Side-chain changes in a nanobody designed against phosphocarrier protein HPr

The site on phosphocarrier protein HPr posed a problem of mixed chemistry. Its helices exposed methionine, isoleucine and valine side chains close to a histidine, a positively charged arginine and glycine-containing loops. A binder covering such a surface displaces water from oily and polar groups alike, which is favorable for the former and potentially costly for the latter.

Target sequence: MLEESVTIINKLGLHARAAGKLVETTSRFSCDVTIEKDGRNVDGKSIMAMMMLAAGKGTDITIKTNGEDEEDAIKAIIALINERFGEDE

Starting nanobody sequence: QVQLVESGGGMVQPGGSLRLSCAASGFTSDDVLFSWVRRAPGKGPEWVSTIIDDGSFTSYADSVKGRFTISRDNAKNTLYLQMNSLKPEDTALYYCATISMIAGVVDYHWGQGTQVTVSS

This is the structural model for those sequences.
């Protein structure tokens, strides 16, 4: 199991289009993906759960991956977040 | 104020098809996630399908993949669920729901539902 904290840095945060890209990314991997915010753990492959996190710019979240492809998954997720989900700001 | 009105439910035989509609109005945001959620008799809500308002993402519950198709009419603010190869276990009250998030605030709504009954 791998675990890494990251900060949401895009202007709009984890809004619908960003959440869609996140779930598209997490769903490519067979491992379990869990996102934690403020002590709440949610399914990282559920777009409704991602939206309900209400993770705006500046929010710290913890990515947890557990399974055979957990390393590739956590790297891909962190890269997506750090590139602002592909958004200009 | 957001309003969601579902329609298109009815009775159909197993193997049949129905198309549900959800007329949506009153949004103050254009970054909206649309979902269908169903509630079978005596059971809690079950997520069925989701589409983002610009069509960039769709997703389905495993129980409906290959049989149901979610879509949106980009001119009419109308959400659709095409249901093919219907089974008795698809019998439920089907709700349209919306979620948006702006500046860390989640805005969540759903309608009154439309009944789908699959019975021989």
């Amino acid at each position: 199991m791998l675990e890494e904290s990251v900060t949401i840095i895009n202007k709009l945060g984890l809004h619908a289009r960003a959440a869609g890209k996140l779930v598209e990314t997490t769903s490519r991997f067979s491992c379990d993906v869990t996102i934690e915010k403020d002590g709440r753990n949610v399914d990282g492959k559920s777009i409704m759960a991602m939206m309900m996190l209400a993770a705006g710019k500046g929010t710290d979240i913890t990515i947890k991956t557990n399974g055979e492809d957990e390393e590739d998954a956590i790297k891909a997720i962190i890269a997506l977040i750090n590139e602002r989900f592909g958004e200009d700001e | 104020q957001v309003q969601l009105v579902e329609s298109g439910g009815g009775m159909v035989q197993p193997g049949g098809s129905l198309r549900l509609s959800c007329a949506a109005s009153g949004f103050t945001s254009d970054d909206v996630l649309f979902s269908w959620v169903r509630r079978a008799p005596g059971k809690g809500p079950e997520w069925v399908s989701t589409i983002i308002d610009d069509g960039s993402f769709t997703s389905y519950a495993d129980s409906v993949k290959g049989r149901f198709t979610i879509s949106r009419d980009n001119a009419k603010n109308t959400l659709y669920l095409q249901m093919n190869s219907l089974k008795p276990e698809d019998t439920a009250l089907y709700y349209c729901a919306t979620i948006s998030m702006i500046a860390g605030v989640v805005d969540y709504h759903w309608g009154q539902g439309t009944q789908v009954t699959v019975s021989s």

All structures and outcomes below were computed predictions, and none was measured in a laboratory. Residues are numbered sequentially along each chain, without an antibody numbering scheme. Target residues are marked as HPr, and all others belong to the binder. Each variant was built on and compared with the template, the best design up to that point.

The first variant was T50V/M101L. T50 in CDR2 lay against HPr I47, and M101 in CDR3 against HPr L14 and A54. The pair was expected to leave binding about as it was, and was not kept. V50 additionally reached HPr M48, and L101 reached HPr H15. Both replacements resembled the originals in size, which probably made them easy to accommodate, but the added contacts brought no clear benefit.

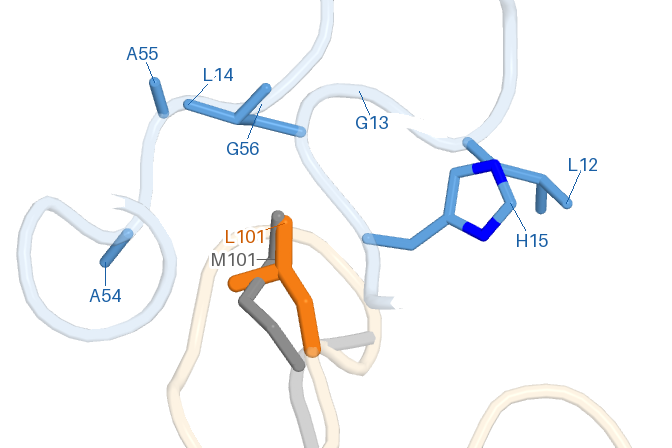
M101L beside HPr L14, H15 and A54, with the old side chain in gray, the new one in orange and target residues in blue. In every panel, a dashed line is a polar contact in that particular model; only those that persist from model to model count as bonds in the text.

In S35T/F57E, the original S35 in CDR1 only grazed HPr M48, whereas F57 in CDR2 rested on HPr G20, V23 and I47. Given these mutations, the nanobody was predicted to bind far worse. No reliable bound arrangement emerged. The likelier cause was F57E, which exchanged an aromatic ring for a charge facing a nonpolar patch, although S35T may have contributed.

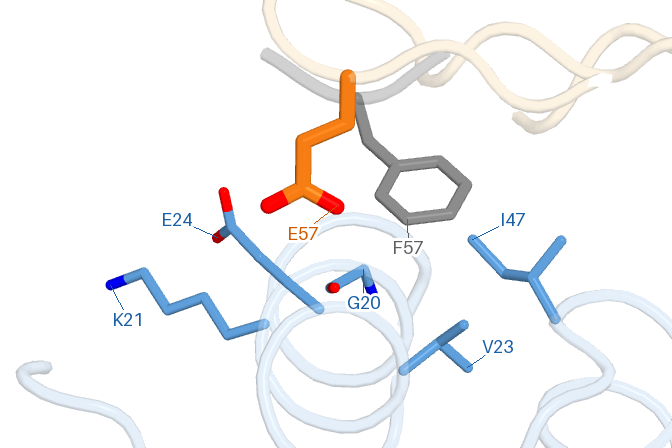
F57E, overlaid on the template's pose, with HPr G20, V23, E24 and I47.

I99L/V106F altered CDR3, where I99 contacted HPr M48 and M51, and V106 contacted HPr M52 and A54. Relative to the template, the modelled interaction was weaker. L99 added HPr M52 to its partners, while F106 touched HPr M51 and A54. The contacts did not explain the loss, though a rigid ring at position 106 may have fitted poorly.

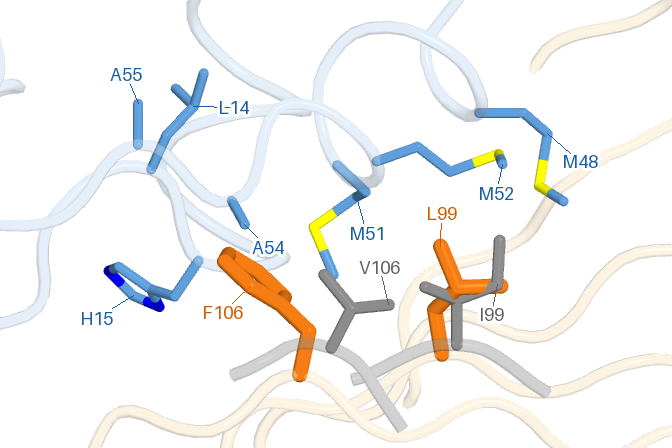
I99L/V106F with HPr M48, M51, M52 and A54.

M101G/G104M removed the side chain lying on HPr L14 and A54 and added one at G104, which had skimmed HPr A54. With these mutations, the complex was predicted to be less stable. The binder could not be placed with confidence. Glycine at 101 presumably gave up nonpolar packing and loosened CDR3, while methionine at 104 may have altered the loop's shape.

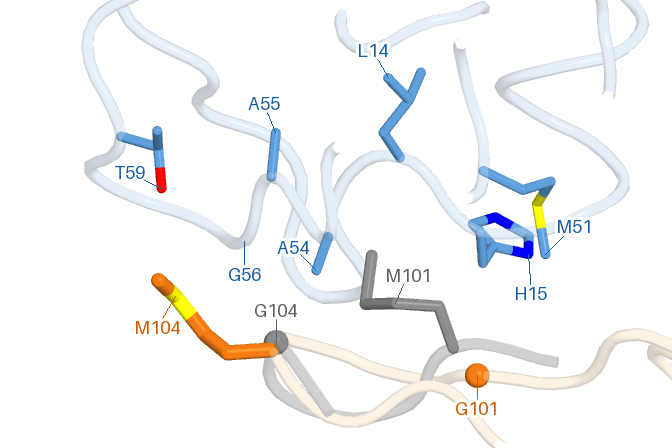
M101G/G104M near HPr L14, H15, A54 and G56.

F57L/M101R replaced both the ring on HPr G20, V23 and I47 and the methionine on HPr L14 and A54. This variant showed far poorer predicted binding. Its contacts could not be reliably assigned. Leucine lacks the broad face of phenylalanine, and arginine put a charge at a position facing nonpolar residues, so either mutation could have been responsible.

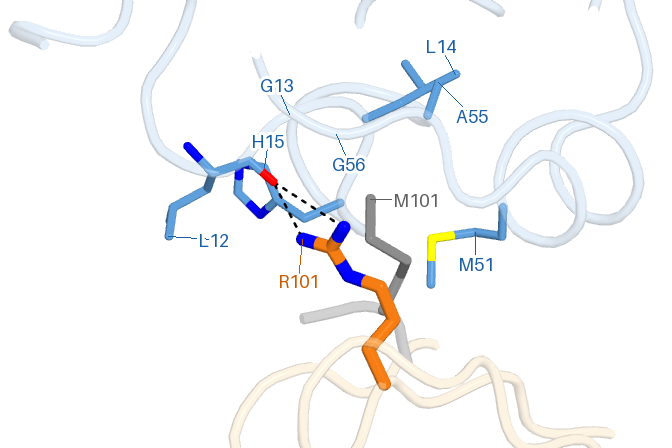
M101R with HPr L12, G13, L14 and H15.

F57L/S100Y combined the same replacement of the ring with a mutation at S100, which had marginal contact with HPr M51. The pair was expected to weaken binding greatly. Again, no dependable pose was found. Every variant lacking F57 had now fared very badly, suggesting that its flat ring suited the helix surface left open by HPr G20, although it was never mutated alone.

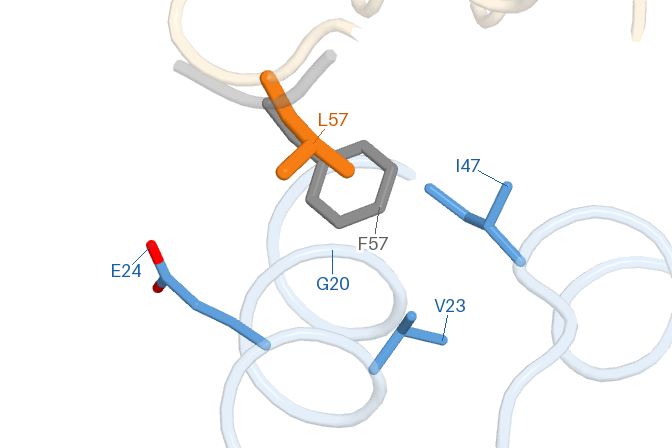
F57L with HPr G20, V23, E24 and I47.

L33I/T50Y changed residues that both touched HPr I47, with L33 in CDR1 also meeting HPr M51. With this pair, the nanobody was predicted to bind worse. I33 kept those partners and added HPr A16, while Y50 remained on HPr I47. Lost contacts therefore did not account for the result. The bulk of tyrosine or the different branching of isoleucine may have strained the fit.

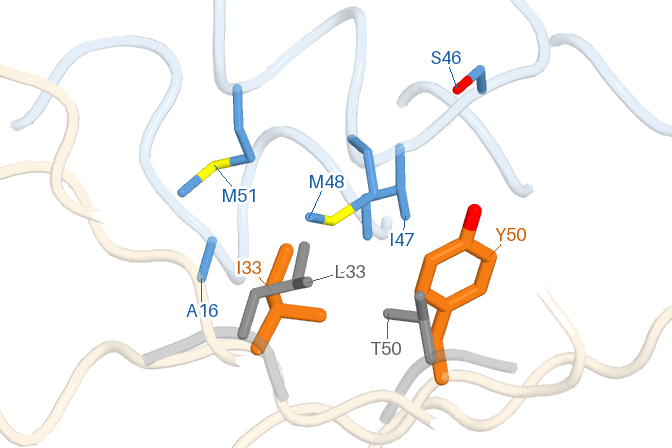
L33I/T50Y near HPr A16, I47, M48 and M51.

In D31T/V106Y, the original D31 in CDR1 lay along HPr H15, A16 and R17. It hydrogen-bonded to the histidine and the arginine's backbone, and formed a salt bridge with the arginine's side chain. V106 sat against HPr M52 and A54. The mutations made the computed interaction much weaker than the template's. No trustworthy pose resulted. Loss of the carboxylate was a plausible cause, as was another aromatic ring at 106.

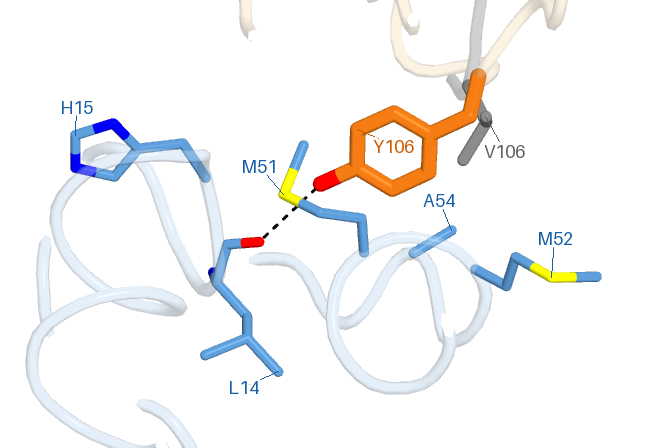
V106Y near HPr M51, M52 and A54.

T50V/G104D changed the threonine on HPr I47 and the glycine that brushed HPr A54. The resulting complex was predicted to be about as stable as before, and the starting design remained the template. V50 again reached HPr M48, D104 met HPr G56, and M101 gained HPr G13. Position 104 apparently did not require glycine, and wider contact again brought no evident advantage.

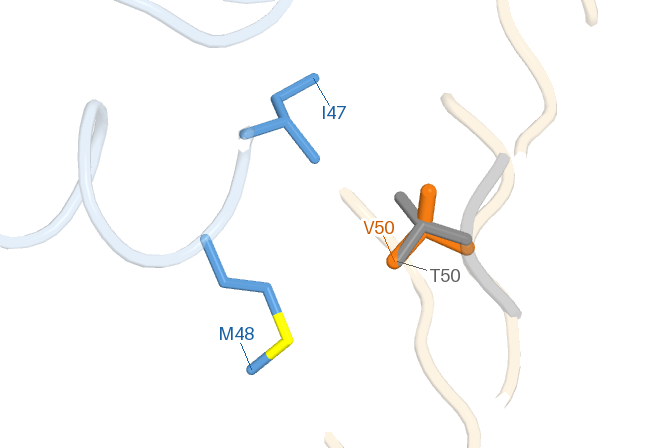
T50V with HPr I47 and M48.

I99M/V106L replaced the isoleucine on HPr M48 and M51 and the valine on HPr M52 and A54. The variant showed better predicted binding and became the template. M99 spanned HPr M48, M51 and M52, and L106 lay on HPr M51 and M52. The unfavorable I99L/V106F had reached the same methionines from position 99, so shape probably mattered more than reach. Flexible, nonaromatic side chains may have settled better into this cluster, but the gain could not be assigned to either mutation.

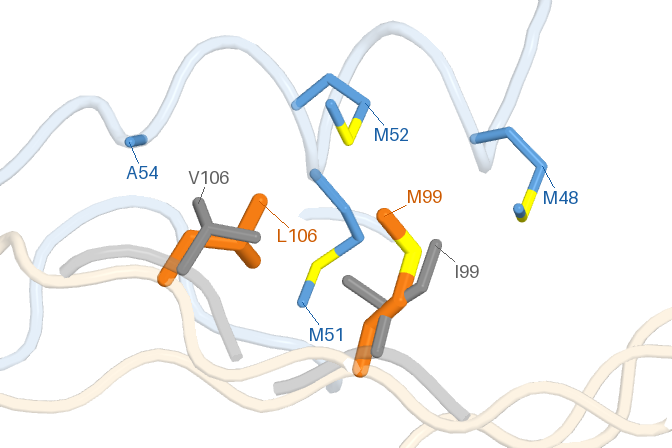
I99M/V106L with HPr M48, M51, M52 and A54.

M101R/G104Y was made on this new template, in which M101 touched HPr G13, L14, H15 and A54, and G104 grazed HPr A54 and G56. The pair was expected to weaken binding. R101 hydrogen-bonded to the backbone of HPr L12 and retained HPr G13 and A54, but lost HPr L14 and H15. Y104 lay on HPr G56 and hydrogen-bonded to the backbone of HPr K57. The new bonds may not have repaid the lost packing and the cost of drawing arginine out of water.

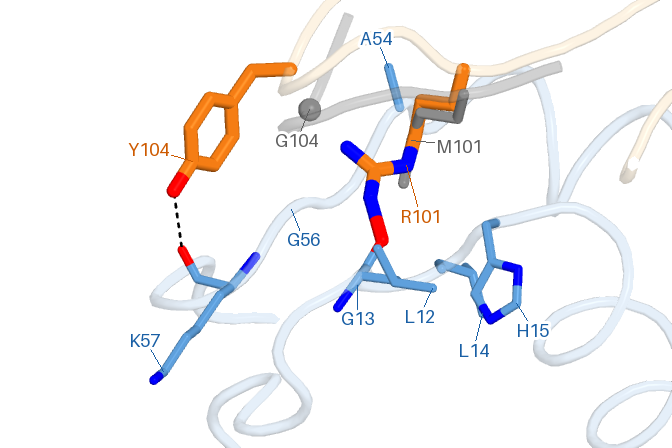
M101R/G104Y with HPr L12, G13, A54, G56 and K57.

M101L/Y108Q changed the same methionine together with Y108 in CDR3, which had no consistent target contact. Given these mutations, the nanobody was predicted to bind better, and both were carried forward alongside I99M/V106L. L101 contacted HPr L14, H15 and A54, Q108 lightly touched HPr M52, and framework W110 gained contact with HPr M48. Because M101L had brought no gain when paired with T50V, removing the tyrosine may have helped, perhaps by letting W110 approach. The templates differed, however, so neither mutation was isolated.

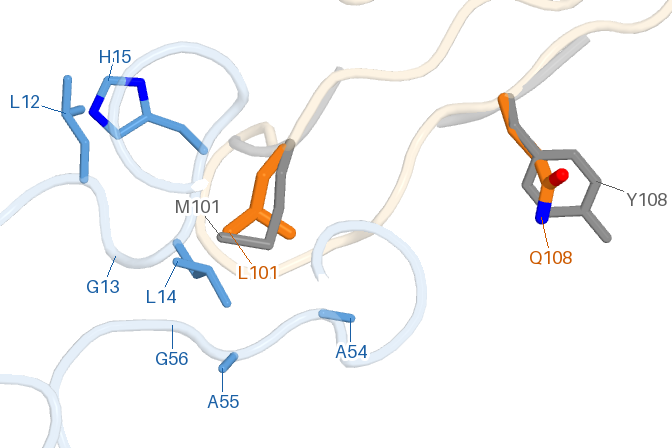
The M101L/Y108Q variant, shown around HPr L14, H15 and A54.

S29T/F34Y altered CDR1 residues that made no steady contact with the target. Relative to the updated template, the modelled interaction was neither clearly stronger nor weaker, and the pair was not adopted. Neither new residue engaged HPr, which probably explained why these conservative changes mattered little.

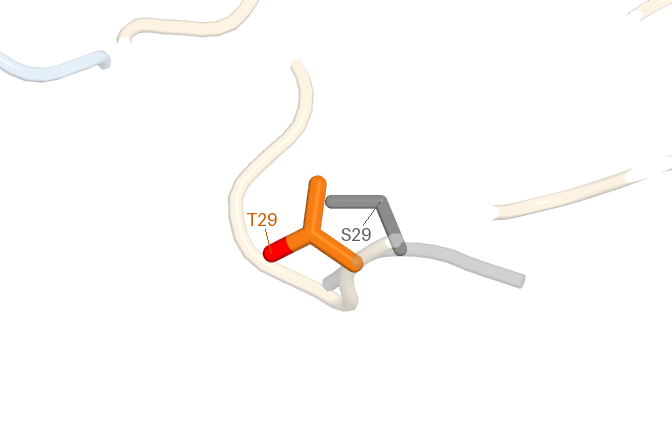
S29T, with no target residue close enough to be drawn.

In D31T/T50H, the template's D31 lay against HPr H15 and A16 and hydrogen-bonded to HPr H15 and the backbone of HPr R17, while T50 touched HPr I47. With these mutations, the complex was predicted to be less stable. T31 made only a hydrogen bond to HPr R17, and H50 touched HPr I47 and M48. Elsewhere, L33 lost HPr M51, S35 lost HPr M48, and framework W47 lost HPr I47. Both the missing bond to HPr H15 and displacement of neighbors by the larger H50 were plausible causes.

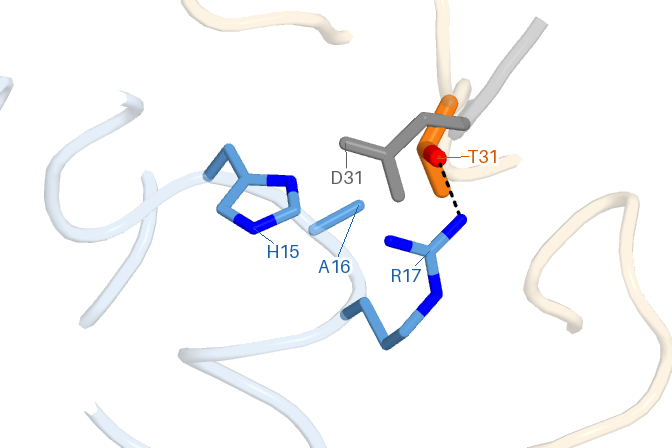
D31T with HPr H15, A16 and R17.

T28D/T58I replaced threonines in CDR1 and CDR2, neither in regular contact with HPr. The variant showed essentially unchanged predicted binding and was not kept. D28 and I58 also stayed off the target, so the added charge and nonpolar surface presumably had nothing to act on.

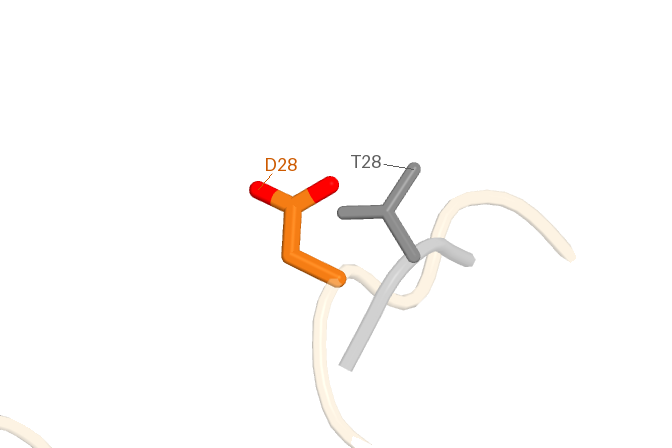
T28D, with no target residue within drawing distance.

T28D/D107E paired the same CDR1 mutation with a longer acid at CDR3 position 107, which likewise lacked a steady HPr partner. These changes were expected to leave binding about the same, and the template stood. Neither new side chain found a partner, suggesting that even the neighbor of L106 lay outside the binding surface.

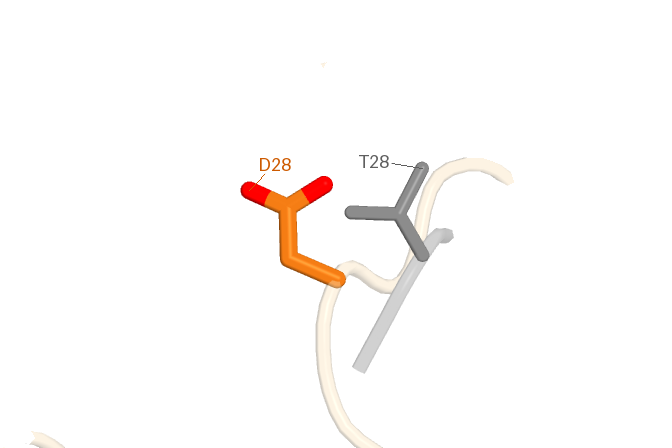
T28D in the T28D/D107E variant, with no target residue near enough to show.

D31A/G104A removed the carboxylate bonded to HPr H15 and the HPr R17 backbone, and added a methyl group where G104 skimmed HPr A54 and G56. The nanobody was predicted to bind worse with this pair. A31 only brushed HPr A16 and R17, while A104 kept the glycine's light contacts. The lost hydrogen bonds were the likelier cause, consistent with both D31T variants.

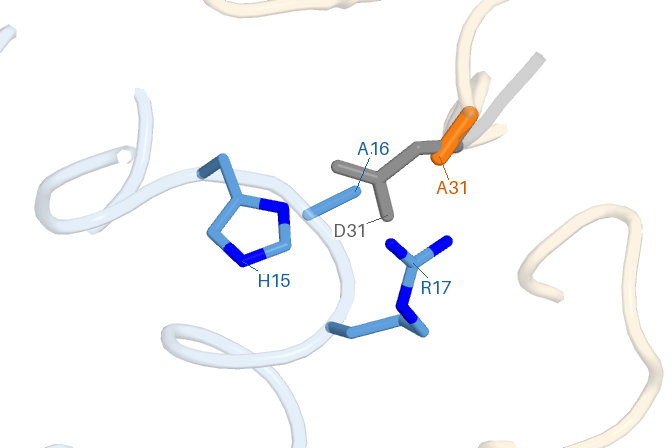
D31A with HPr H15, A16 and R17.

S29T/S100K changed one serine with no regular target contact and another that grazed HPr M51. The computed interaction was about as strong as the template's, and the mutations were not retained. T29 stayed clear of the target, and K100 still only grazed HPr M51. D30 gained a salt bridge to HPr R17, while D31 lost contact with HPr A16. These shifts may have offset each other, or each may have been minor.

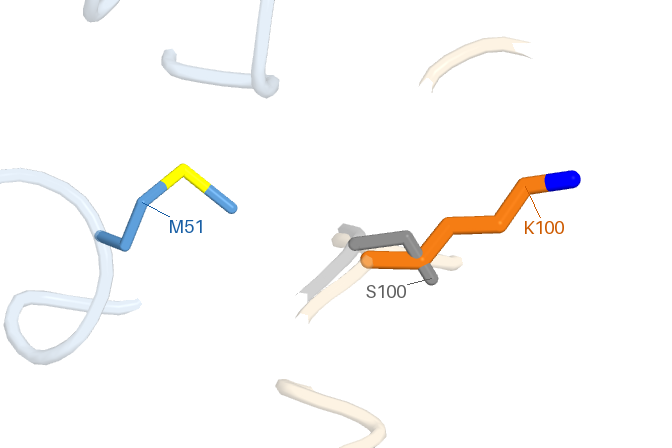
S100K with HPr M51.

The best design overall carried I99M/M101L/V106L/Y108Q. It was predicted to bind far better than the starting nanobody, and its interface was modelled with confidence.

Final sequence: QVQLVESGGGMVQPGGSLRLSCAASGFTSDDVLFSWVRRAPGKGPEWVSTIIDDGSFTSYADSVKGRFTISRDNAKNTLYLQMNSLKPEDTALYYCATMSLIAGVLDQHWGQGTQVTVSS

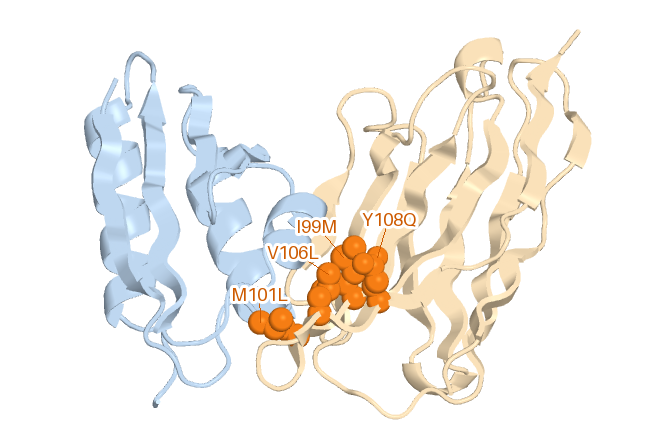
The final complex, with HPr in pale blue, the binder in pale orange and the side chains of I99M/M101L/V106L/Y108Q as orange spheres.

Taken together, the predictions favored a binder that covered HPr M48, M51 and M52 with flexible nonpolar side chains, here M99 and L106, supported by L33, S35, W47 and W110 around HPr I47, M48 and M51. They favored leucine or methionine at 101 against HPr L14 and A54, with the best result pairing L101 with Q108. They also favored phenylalanine at 57 over HPr G20 and V23, and a small residue, threonine or valine, at 50. At the polar edge, the preferred design kept D31 hydrogen-bonded to HPr H15 and the HPr R17 backbone. Nearby, I52 lay on HPr A16 and R17, and D54 formed a salt bridge with HPr R17, although neither binder position was varied.

The predictions disfavored variants that replaced D31 or F57, put glycine or arginine at 101, or introduced aromatic rings at 50 or 106. The substitutions tried at 28, 29, 34, 58 and 107 made little difference. Since mutations always came in pairs, these preferences for single positions remained inferences. Across the series, predicted binding appeared to depend more on matching side-chain shape and polarity to each patch of HPr than on adding contacts.